# Reading a nanobody interface on a DUF2267 domain, one change at a time

The surface this binder covers is mostly greasy: one face of a helix, with a glycine-rich loop leading into it and a proline-glycine loop alongside. It belongs to a DUF2267 domain-containing protein from Alphaproteobacteria, and the binder is a nanobody, a single antibody domain that grips with three loops (CDR1 to CDR3). The structures here are computed, and so are the binding effects: plausible, but only predictions. Residues are counted straight along each chain.

Target sequence: MRQDSRMQELIDRIVTASGLSPEKAEKGLGIMLNLIQTQGNQNKVQELFDKLPGAAELARAQGGDGAGKGGGGLLGMLAGGMMGGPLAAISKLSAAGLSMDQIKALGTTTLDYAKEKAGAPLVKEVAGSIPGLSGYV

Starting binder sequence: QVQLQESGGGLVEAGGSLRLSCLGSGLVSSLYDMGWFRQAPGKEREFVASIHLSGGSTNYADSVKGRFTISRDNAKNTVYLQMSSLKPEDTAVYYCAGLKYDLGLVWGQGTQVTVSS

Predicted structure:
């Protein structure tokens, strides 16, 4: 009986596709999900995340373990966790040690998984509304 | 190949203003976003501002919101950072950055901004 299955399948697929350590794959996934959560059409993003249990939690945790001194919730998001768009997100991924090829593998794997769980039309609507992701759908 | 070239850096007194420019050349049609990062001595490079090149939407770091404005002149392939109400903590090397549709990052060489008190 699995206790941790909500996003673990996707993390495992990212590790396989990218060669990232599990820790970097989880962090990279969180940064990408945060980009989707903050930059996409909110009604469509919510519909997508309803079909991806655990995704919203990882998106909120993208700034690391949330050990940011009690400011990991709304205040942490307001302090800049939400304020960067695709340029900042890709820069964060690069600074975390992901190569361009690993970032592409992360993005492709995440969107393919989302299509399996939520259907390609919804994913295309969400990714098409997000700068930097529209070319991957 | 896309190249980015910053200009406009310099020494300015606290409370003053400065305008940075970033000229894109080469395959500028490959760029999706452009923006600015900065790096103070001994610190990590941090995001300042970005602009989406087709739609014009902007993003700002909280530390500069209300004081800095990013804009673009499409005809000149140039992005500007208008900095106002400058503080000594804004002292840094400012880098222009571009995000390509293939997710590649392009960086300029940087321009020094020094804000004296």
């Amino acid at each position: 009986m699995r206790q941790d299955s909500r996003m673990q399948e996707l993390i495992d697929r990212i590790v396989t596709a990218s060669g990232l350590s599990p820790e970097k794959a989880e962090k990279g996934l969180g940064i990408m999900l945060n980009l989707i959560q903050t930059q996409g059409n909110q009604n469509k993003v919510q519909e997508l995340f309803d079909k991806l249990p655990g995704a919203a939690e990882l998106a909120r945790a993208q700034g690391g373990d949330g050990a940011g001194k009690g400011g990991g919730g709304l205040l942490g998001m307001l302090a800049g966790g939400m304020m960067g768009g695709p340029l900042a997100a890709i820069s964060k991924l690069s600074a975390a040690g992901l190569s361009m090829d690993q970032i592409k593998a992360l993005g492709t794997t995440t969107l393919d998984y989302a299509k399996e769980k939520a259907g390609a039309p919804l994913v295309k609507e969400v990714a098409g509304s997000i700068p930097g992701l529209s070319g991957y759908v | 190949q896309v190249q980015l070239q910053e200009s406009g850096g310099g020494l300015v007194e606290a409370g003053g203003s400065l305008r940075l420019s970033c000229l894109g050349s080469g395959l500028v049609s490959s760029l999706y976003d452009m923006g600015w990062f900065r790096q103070a001595p001994g610190k990590e490079r941090e995001f300042v501002a970005s602009i989406h090149l087709s739609g014009g939407s902007t993003n700002y770091a909280d530390s500069v919101k209300g004081r800095f404005t990013i804009s673009r002149d499409n005809a000149k392939n140039t992005v500007y950072l208008q900095m106002s109400s400058l503080k000594p903590e804004d002292t840094a090397v400012y880098y222009c950055a571009g995000l390509k549709y293939d997710l590649g990052l392009v960086w300029g060489q940087g321009t020094q901004v020094t804000v004296s008190s």

In the starting model, the binder's Leu99 in CDR3 lies over the target's Pro86, Leu87 and Ile90. Its Phe37 and Phe47, from the framework, cover Leu87, Ser91, Gly84 and Ala88. Its Tyr32 in CDR1 reaches the target's Pro131 and Gly132. Each design below is compared with the current lead, which at first is this starting binder.

## His52→Phe

Position 52 is in CDR2. His52 makes no steady contact with the target.

Should His52→Phe be adopted, the target is predicted to be held more tightly. Phe52 now rests against the target's Pro86 and Pro131. A likely reason is that a greasy aromatic ring suits a pair of prolines better than the more polar histidine. Nearby, the binder's Asn59 also gains a hydrogen bond to Gln39. Phe52 is carried forward.

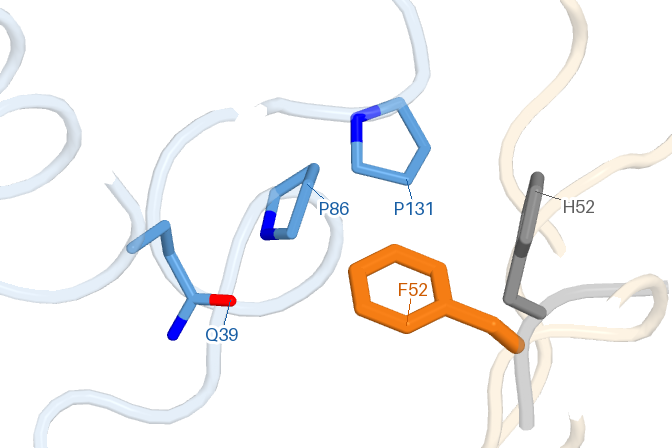
Close-up of His52→Phe with the target's Gln39, Pro86 and Pro131; old side chain gray, new one orange, target residues blue. Throughout, dashed lines are the polar contacts of just the one model drawn; a bond that most other predictions lack is treated as absent in the text.

## Asn59→Thr

Asn59, also in CDR2, hydrogen-bonds to the target's Gln39 and sits against Gly84.

Carrying Asn59→Thr, the binder is expected to attach to the target far less firmly. Thr59 touches Met83 and Gly84, but the bond to Gln39 is gone, and Phe52 loses Pro131. Threonine lacks asparagine's amide group, which probably explains the missing bond. The current lead keeps Asn59.

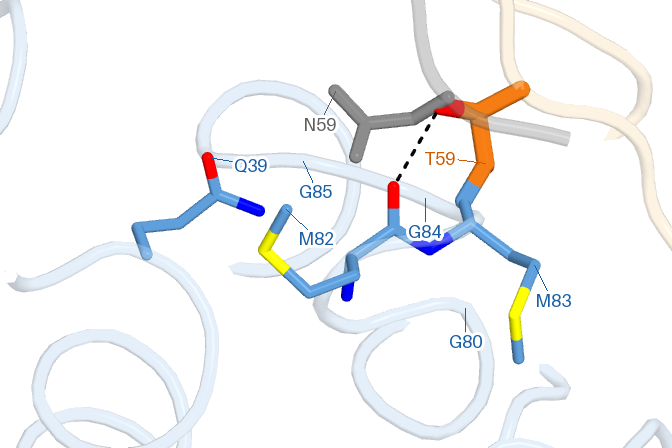
Close-up of Asn59→Thr with the target's Gln39, Gly80, Met82, Met83, Gly84 and Gly85.

## Tyr32→Ala

In the current lead, Tyr32 of CDR1 lies across the target's Pro86, Pro131 and Gly132.

If we introduce Tyr32→Ala, what the model leads us to expect is looser binding. Ala32 still meets Pro131 but no longer reaches Pro86 or Gly132. The simplest inference is size: a methyl group covers much less of this surface than the side chain it replaces. Tyr32 stays.

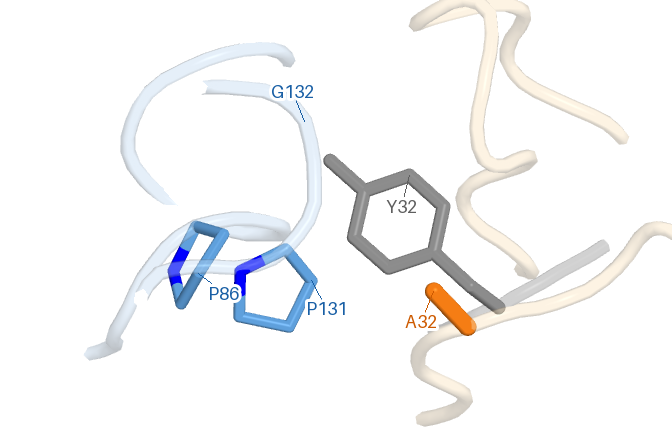
Close-up of Tyr32→Ala with the target's Pro86, Pro131 and Gly132.

## Ser50→Gln

Ser50 in CDR2 is small. Its side chain hydrogen-bonds to the backbone of the target's Gly84, and it also touches Leu87.

Should Ser50→Gln be adopted, the prediction is that the target will be held much more weakly. The model finds no reliable placement for this variant, so there are no new contacts to read. Glutamine's extra length may simply be too much for a spot that serine fills. Ser50 stays.

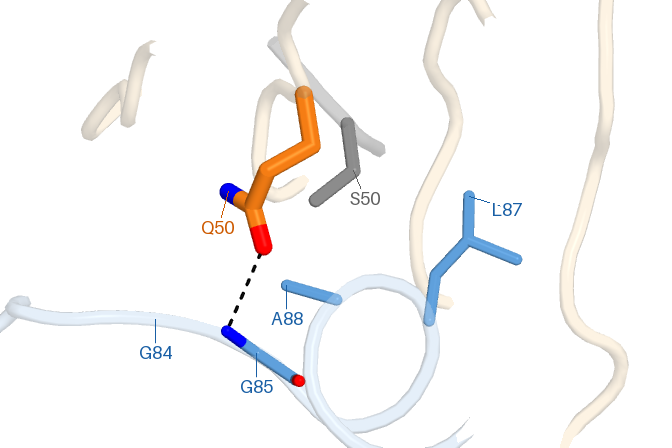
Close-up of Ser50→Gln with the target's Gly84, Gly85, Leu87 and Ala88.

## Gly35→Leu, Leu99→Lys and Tyr101→Phe

This design makes three changes. Gly35 in CDR1 only grazes the target's Leu87, and Tyr101 in CDR3 only grazes Tyr136. Leu99 is more deeply engaged, against Pro86, Leu87 and Ile90.

Carrying all three, the binder is predicted to attach to the target far less firmly, again with no dependable pose. A charged lysine facing that greasy patch is a plausible culprit, but the three changes cannot be separated. None is kept.

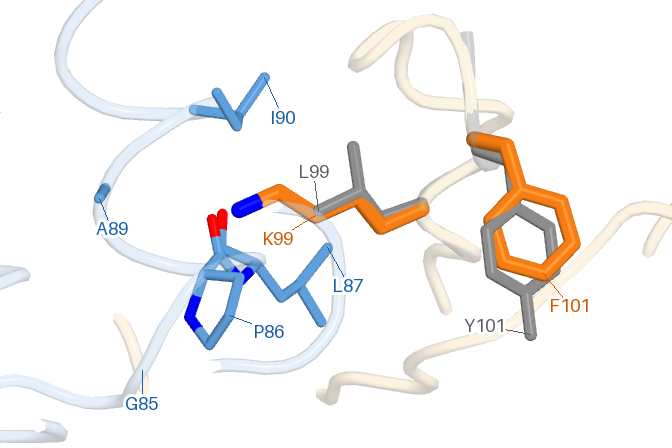
Close-up of Leu99→Lys and Tyr101→Phe, laid onto the earlier design's pose, with the target's Gly85, Pro86, Leu87, Ala89 and Ile90.

## Met34→Trp

Met34 in CDR1 makes only slight contact with the target's Leu87.

If we introduce Met34→Trp, what we should see, by prediction, is looser binding. Yet Trp34 makes the same slight contact with Leu87, so the contacts don't explain the loss. Met34 stays.

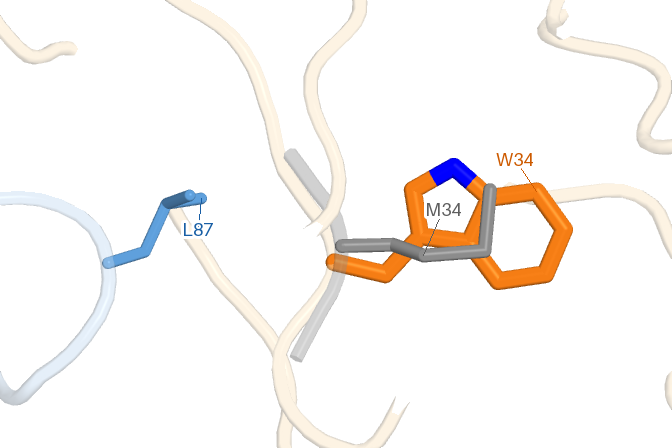
Close-up of Met34→Trp with the target's Leu87.

## Met34→Leu, Asn59→Ser and Leu99→Met

These three swaps look mild. Met34 grazes the target's Leu87, Asn59 bonds to Gln39 and touches Gly84, and Leu99 covers Pro86, Leu87 and Ile90.

Should the trio be adopted, the target is expected to be held much more weakly, and the variant cannot be placed with any certainty. Serine lacks the amide that asparagine offers Gln39, which may contribute, though nothing here isolates it. The current lead is unchanged.

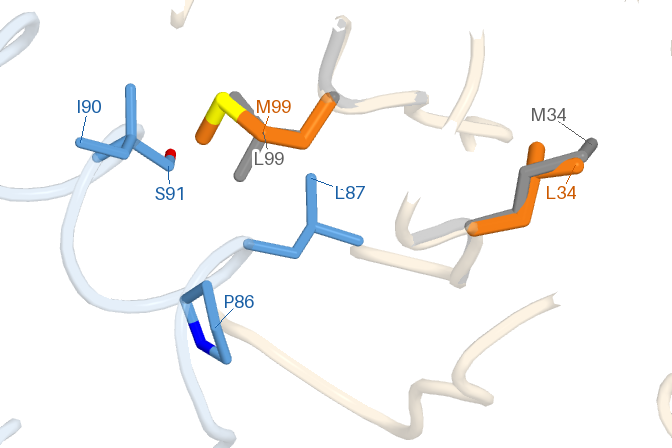
Close-up of Leu99→Met and Met34→Leu, laid onto the earlier design's pose, with the target's Pro86, Leu87, Ile90 and Ser91.

## Asn59→Arg, Asp102→Ile and Gly104→Tyr

Asn59 again gives up its place beside Gln39 and Gly84. In CDR3, Asp102 lies at the edge of contact with the target's Met100, Lys104 and Tyr136, and Gly104 skims Met100.

Carrying these changes, the binder is predicted to attach to the target far less firmly, without a trustworthy pose. One possible factor is the loss of aspartate's negative charge near the positive Lys104, but the changes came together and share the blame. All three are dropped.

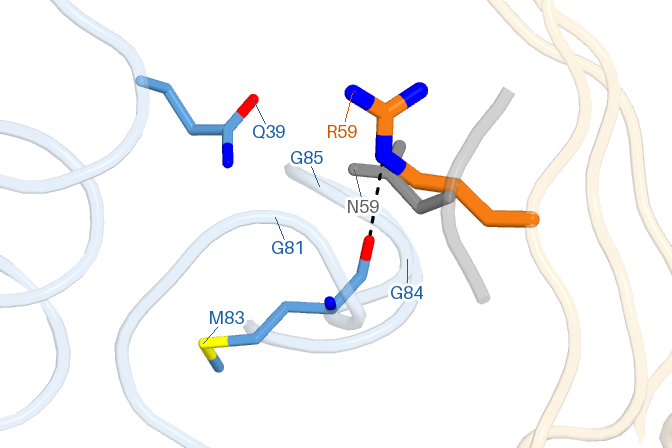
Close-up of Asn59→Arg with the target's Gln39, Gly81, Met83, Gly84 and Gly85.

## Asp33→Tyr, Ser54→Lys and Asn59→Thr

Asp33 in CDR1 touches the target's Leu87 and hydrogen-bonds to its backbone. Ser54 in CDR2 has no steady contact. Asn59→Thr returns, now in new company.

If we introduce this set, what the model predicts is tighter binding. Tyr33 spreads over Pro86, Leu87 and Pro131, and its side chain hydrogen-bonds to the backbone of Pro131. Lys54 still touches nothing steadily, and Thr59 keeps Gly84 but not Gln39. Phe52 trades Pro86 for Gly132, while Tyr32 keeps only Gly132. Tyrosine's broad ring may well outweigh what is lost, but the gain belongs to the set. All three are carried forward.

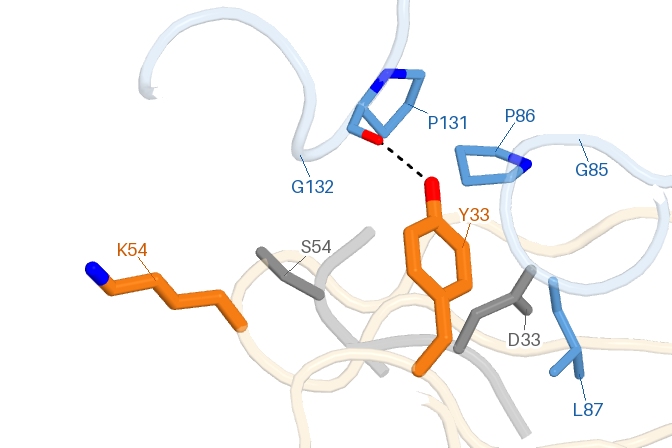
Close-up of Asp33→Tyr and Ser54→Lys with the target's Gly85, Pro86, Leu87, Pro131 and Gly132.

## Tyr33→Ile

This design changes the new Tyr33, with its contacts to Pro86, Leu87 and Pro131.

Should Tyr33→Ile be adopted, the target is predicted to be held much more weakly. Ile33 still covers Pro86 and Leu87 but loses Pro131 altogether, including the hydrogen bond to its backbone. Isoleucine is greasy enough, but it has neither the ring nor the hydroxyl, which likely matters here. Tyr33 stays.

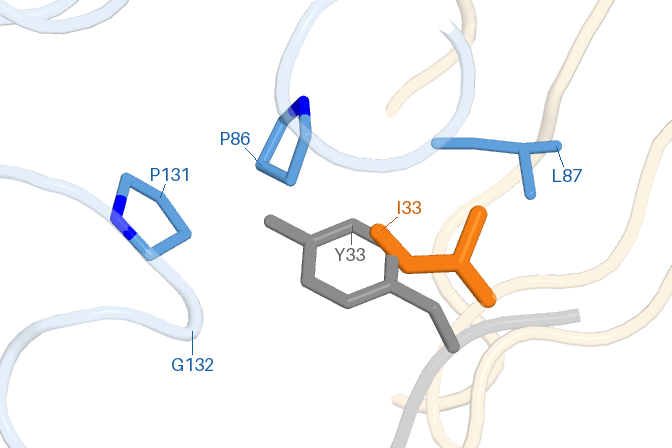
Close-up of Tyr33→Ile with the target's Pro86, Leu87, Pro131 and Gly132.

## Tyr32→Met

Tyr32 now touches only the target's Gly132.

Carrying Tyr32→Met, the binder is expected to attach to the target more firmly. Met32 meets the same Gly132, while the neighboring Tyr33 lets go of Leu87. Nothing in these contacts accounts for the gain. Met32 is carried forward.

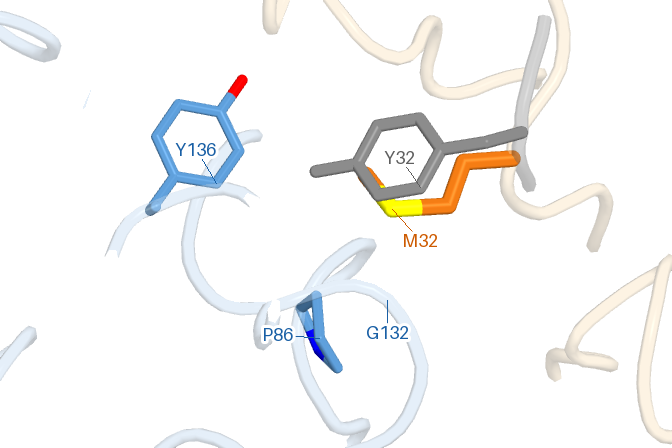
Close-up of Tyr32→Met with the target's Pro86, Gly132 and Tyr136.

## Phe52→Asn

Phe52 lies against the target's Pro131 and Gly132.

If we introduce Phe52→Asn, what we can expect from the model is much looser binding. Asn52 merely grazes Pro131. Tyr33 loses its hydrogen bond to the Pro131 backbone, and the one from Tyr101's backbone to Tyr136 goes too. A small polar side chain is probably a poor stand-in for a greasy ring beside proline. Phe52 stays.

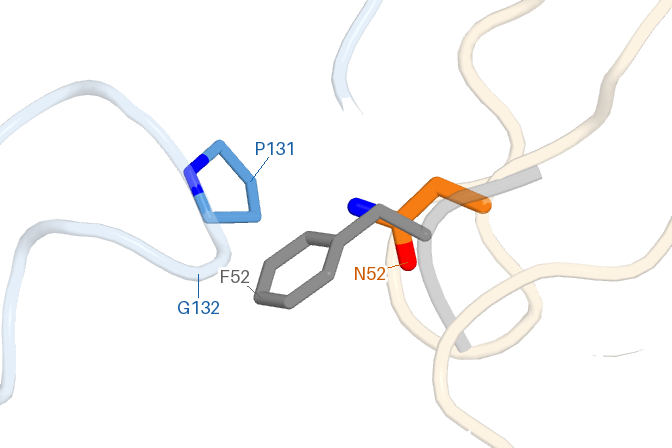
Close-up of Phe52→Asn with the target's Pro131 and Gly132.

## Ala97→Trp

Ala97 in CDR3 rests its small side chain on the target's Leu87.

Should Ala97→Trp be adopted, the target is predicted to be held much more weakly, and no pose can be relied on. Tryptophan is far larger than alanine, so crowding is the natural suspicion. Ala97 stays.

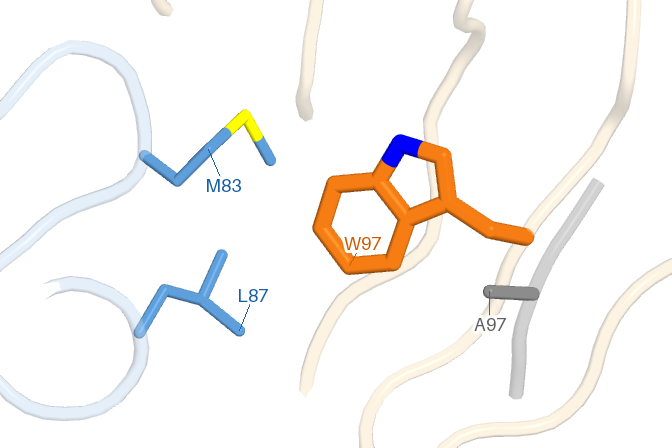
Close-up of Ala97→Trp with the target's Met83 and Leu87.

## Gly35→Val, Phe52→Tyr and Thr59→Ala

Gly35 grazes the target's Leu87, and Phe52 covers Pro131 and Gly132. In the current lead, Thr59 touches Gly84 and its side chain hydrogen-bonds to that residue's backbone.

Carrying these three, the binder is expected to attach to the target far less firmly, with its placement unresolved. Alanine has no hydroxyl to keep the bond to Gly84, a possible part of the loss that this design cannot single out. None is kept.

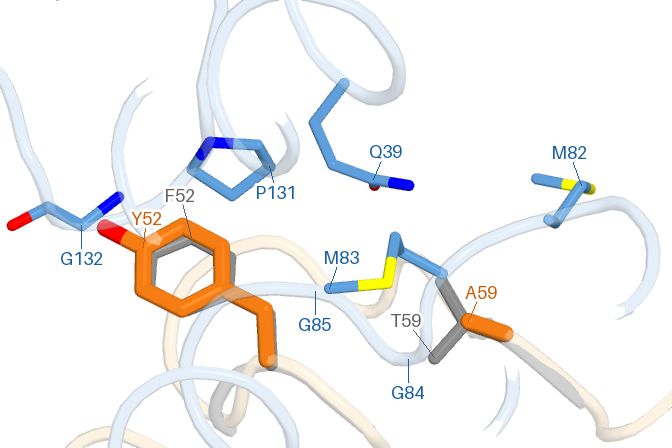
Close-up of Thr59→Ala and Phe52→Tyr, laid onto the earlier design's pose, with the target's Gln39, Met82, Met83, Gly84, Gly85, Pro131 and Gly132.

## Gly35→Thr, Gly98→Phe and Asp102→Leu

Gly35 and Gly98 both skim the target's Leu87, and Asp102 sits at the fringe near Met100, Lys104 and Tyr136.

If we introduce all three, what we will see, according to the model, is much looser binding, again without a clear pose. Added bulk at the two glycines could be enough to disturb the fit, but no single change can be blamed. The current lead stands.

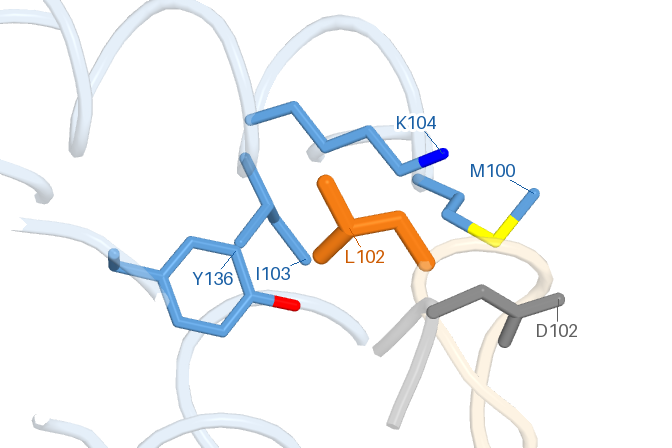
Close-up of Asp102→Leu, laid onto the earlier design's pose, with the target's Met100, Ile103, Lys104 and Tyr136.

## The best design

The overall best is the design that arrived with Tyr32→Met. It carries Met32, Tyr33, Phe52, Lys54 and Thr59, and is predicted to bind far better than the starting binder.

Final binder sequence: QVQLQESGGGLVEAGGSLRLSCLGSGLVSSLMYMGWFRQAPGKEREFVASIFLKGGSTTYADSVKGRFTISRDNAKNTVYLQMSSLKPEDTAVYYCAGLKYDLGLVWGQGTQVTVSS

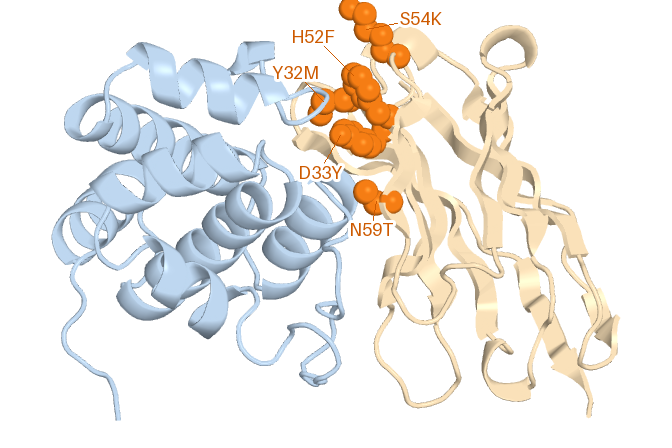
The whole final complex, target pale blue and binder pale orange, with the side chains that differ from the start as orange spheres.

## What this target wants from a binder

The predictions favor broad, greasy contact along Pro86, Leu87 and Ile90, joined to a firm hold on Pro131 and Gly132. For the second, they favor phenylalanine at binder position 52 and tyrosine at 33. Asparagine at 52 and isoleucine at 33 each cost a great deal on their own.

Position 32 favors a side chain with some reach: alanine did poorly against tyrosine in an early lead, and methionine did better than tyrosine in a later one. Position 59 depends on its surroundings. Threonine hurt beside Asp33 but belongs to the winning set with Tyr33, so it is best judged together with its neighbors.

Near Leu87, small residues are favored at positions 50 and 97, where glutamine and tryptophan fared badly. Tryptophan at 34 is also best avoided. Keeping glycine at 35, leucine at 99 and aspartate at 102 looks prudent, but those positions changed only in groups, so the evidence is weaker. Lys54 was never tested alone, and its value remains open.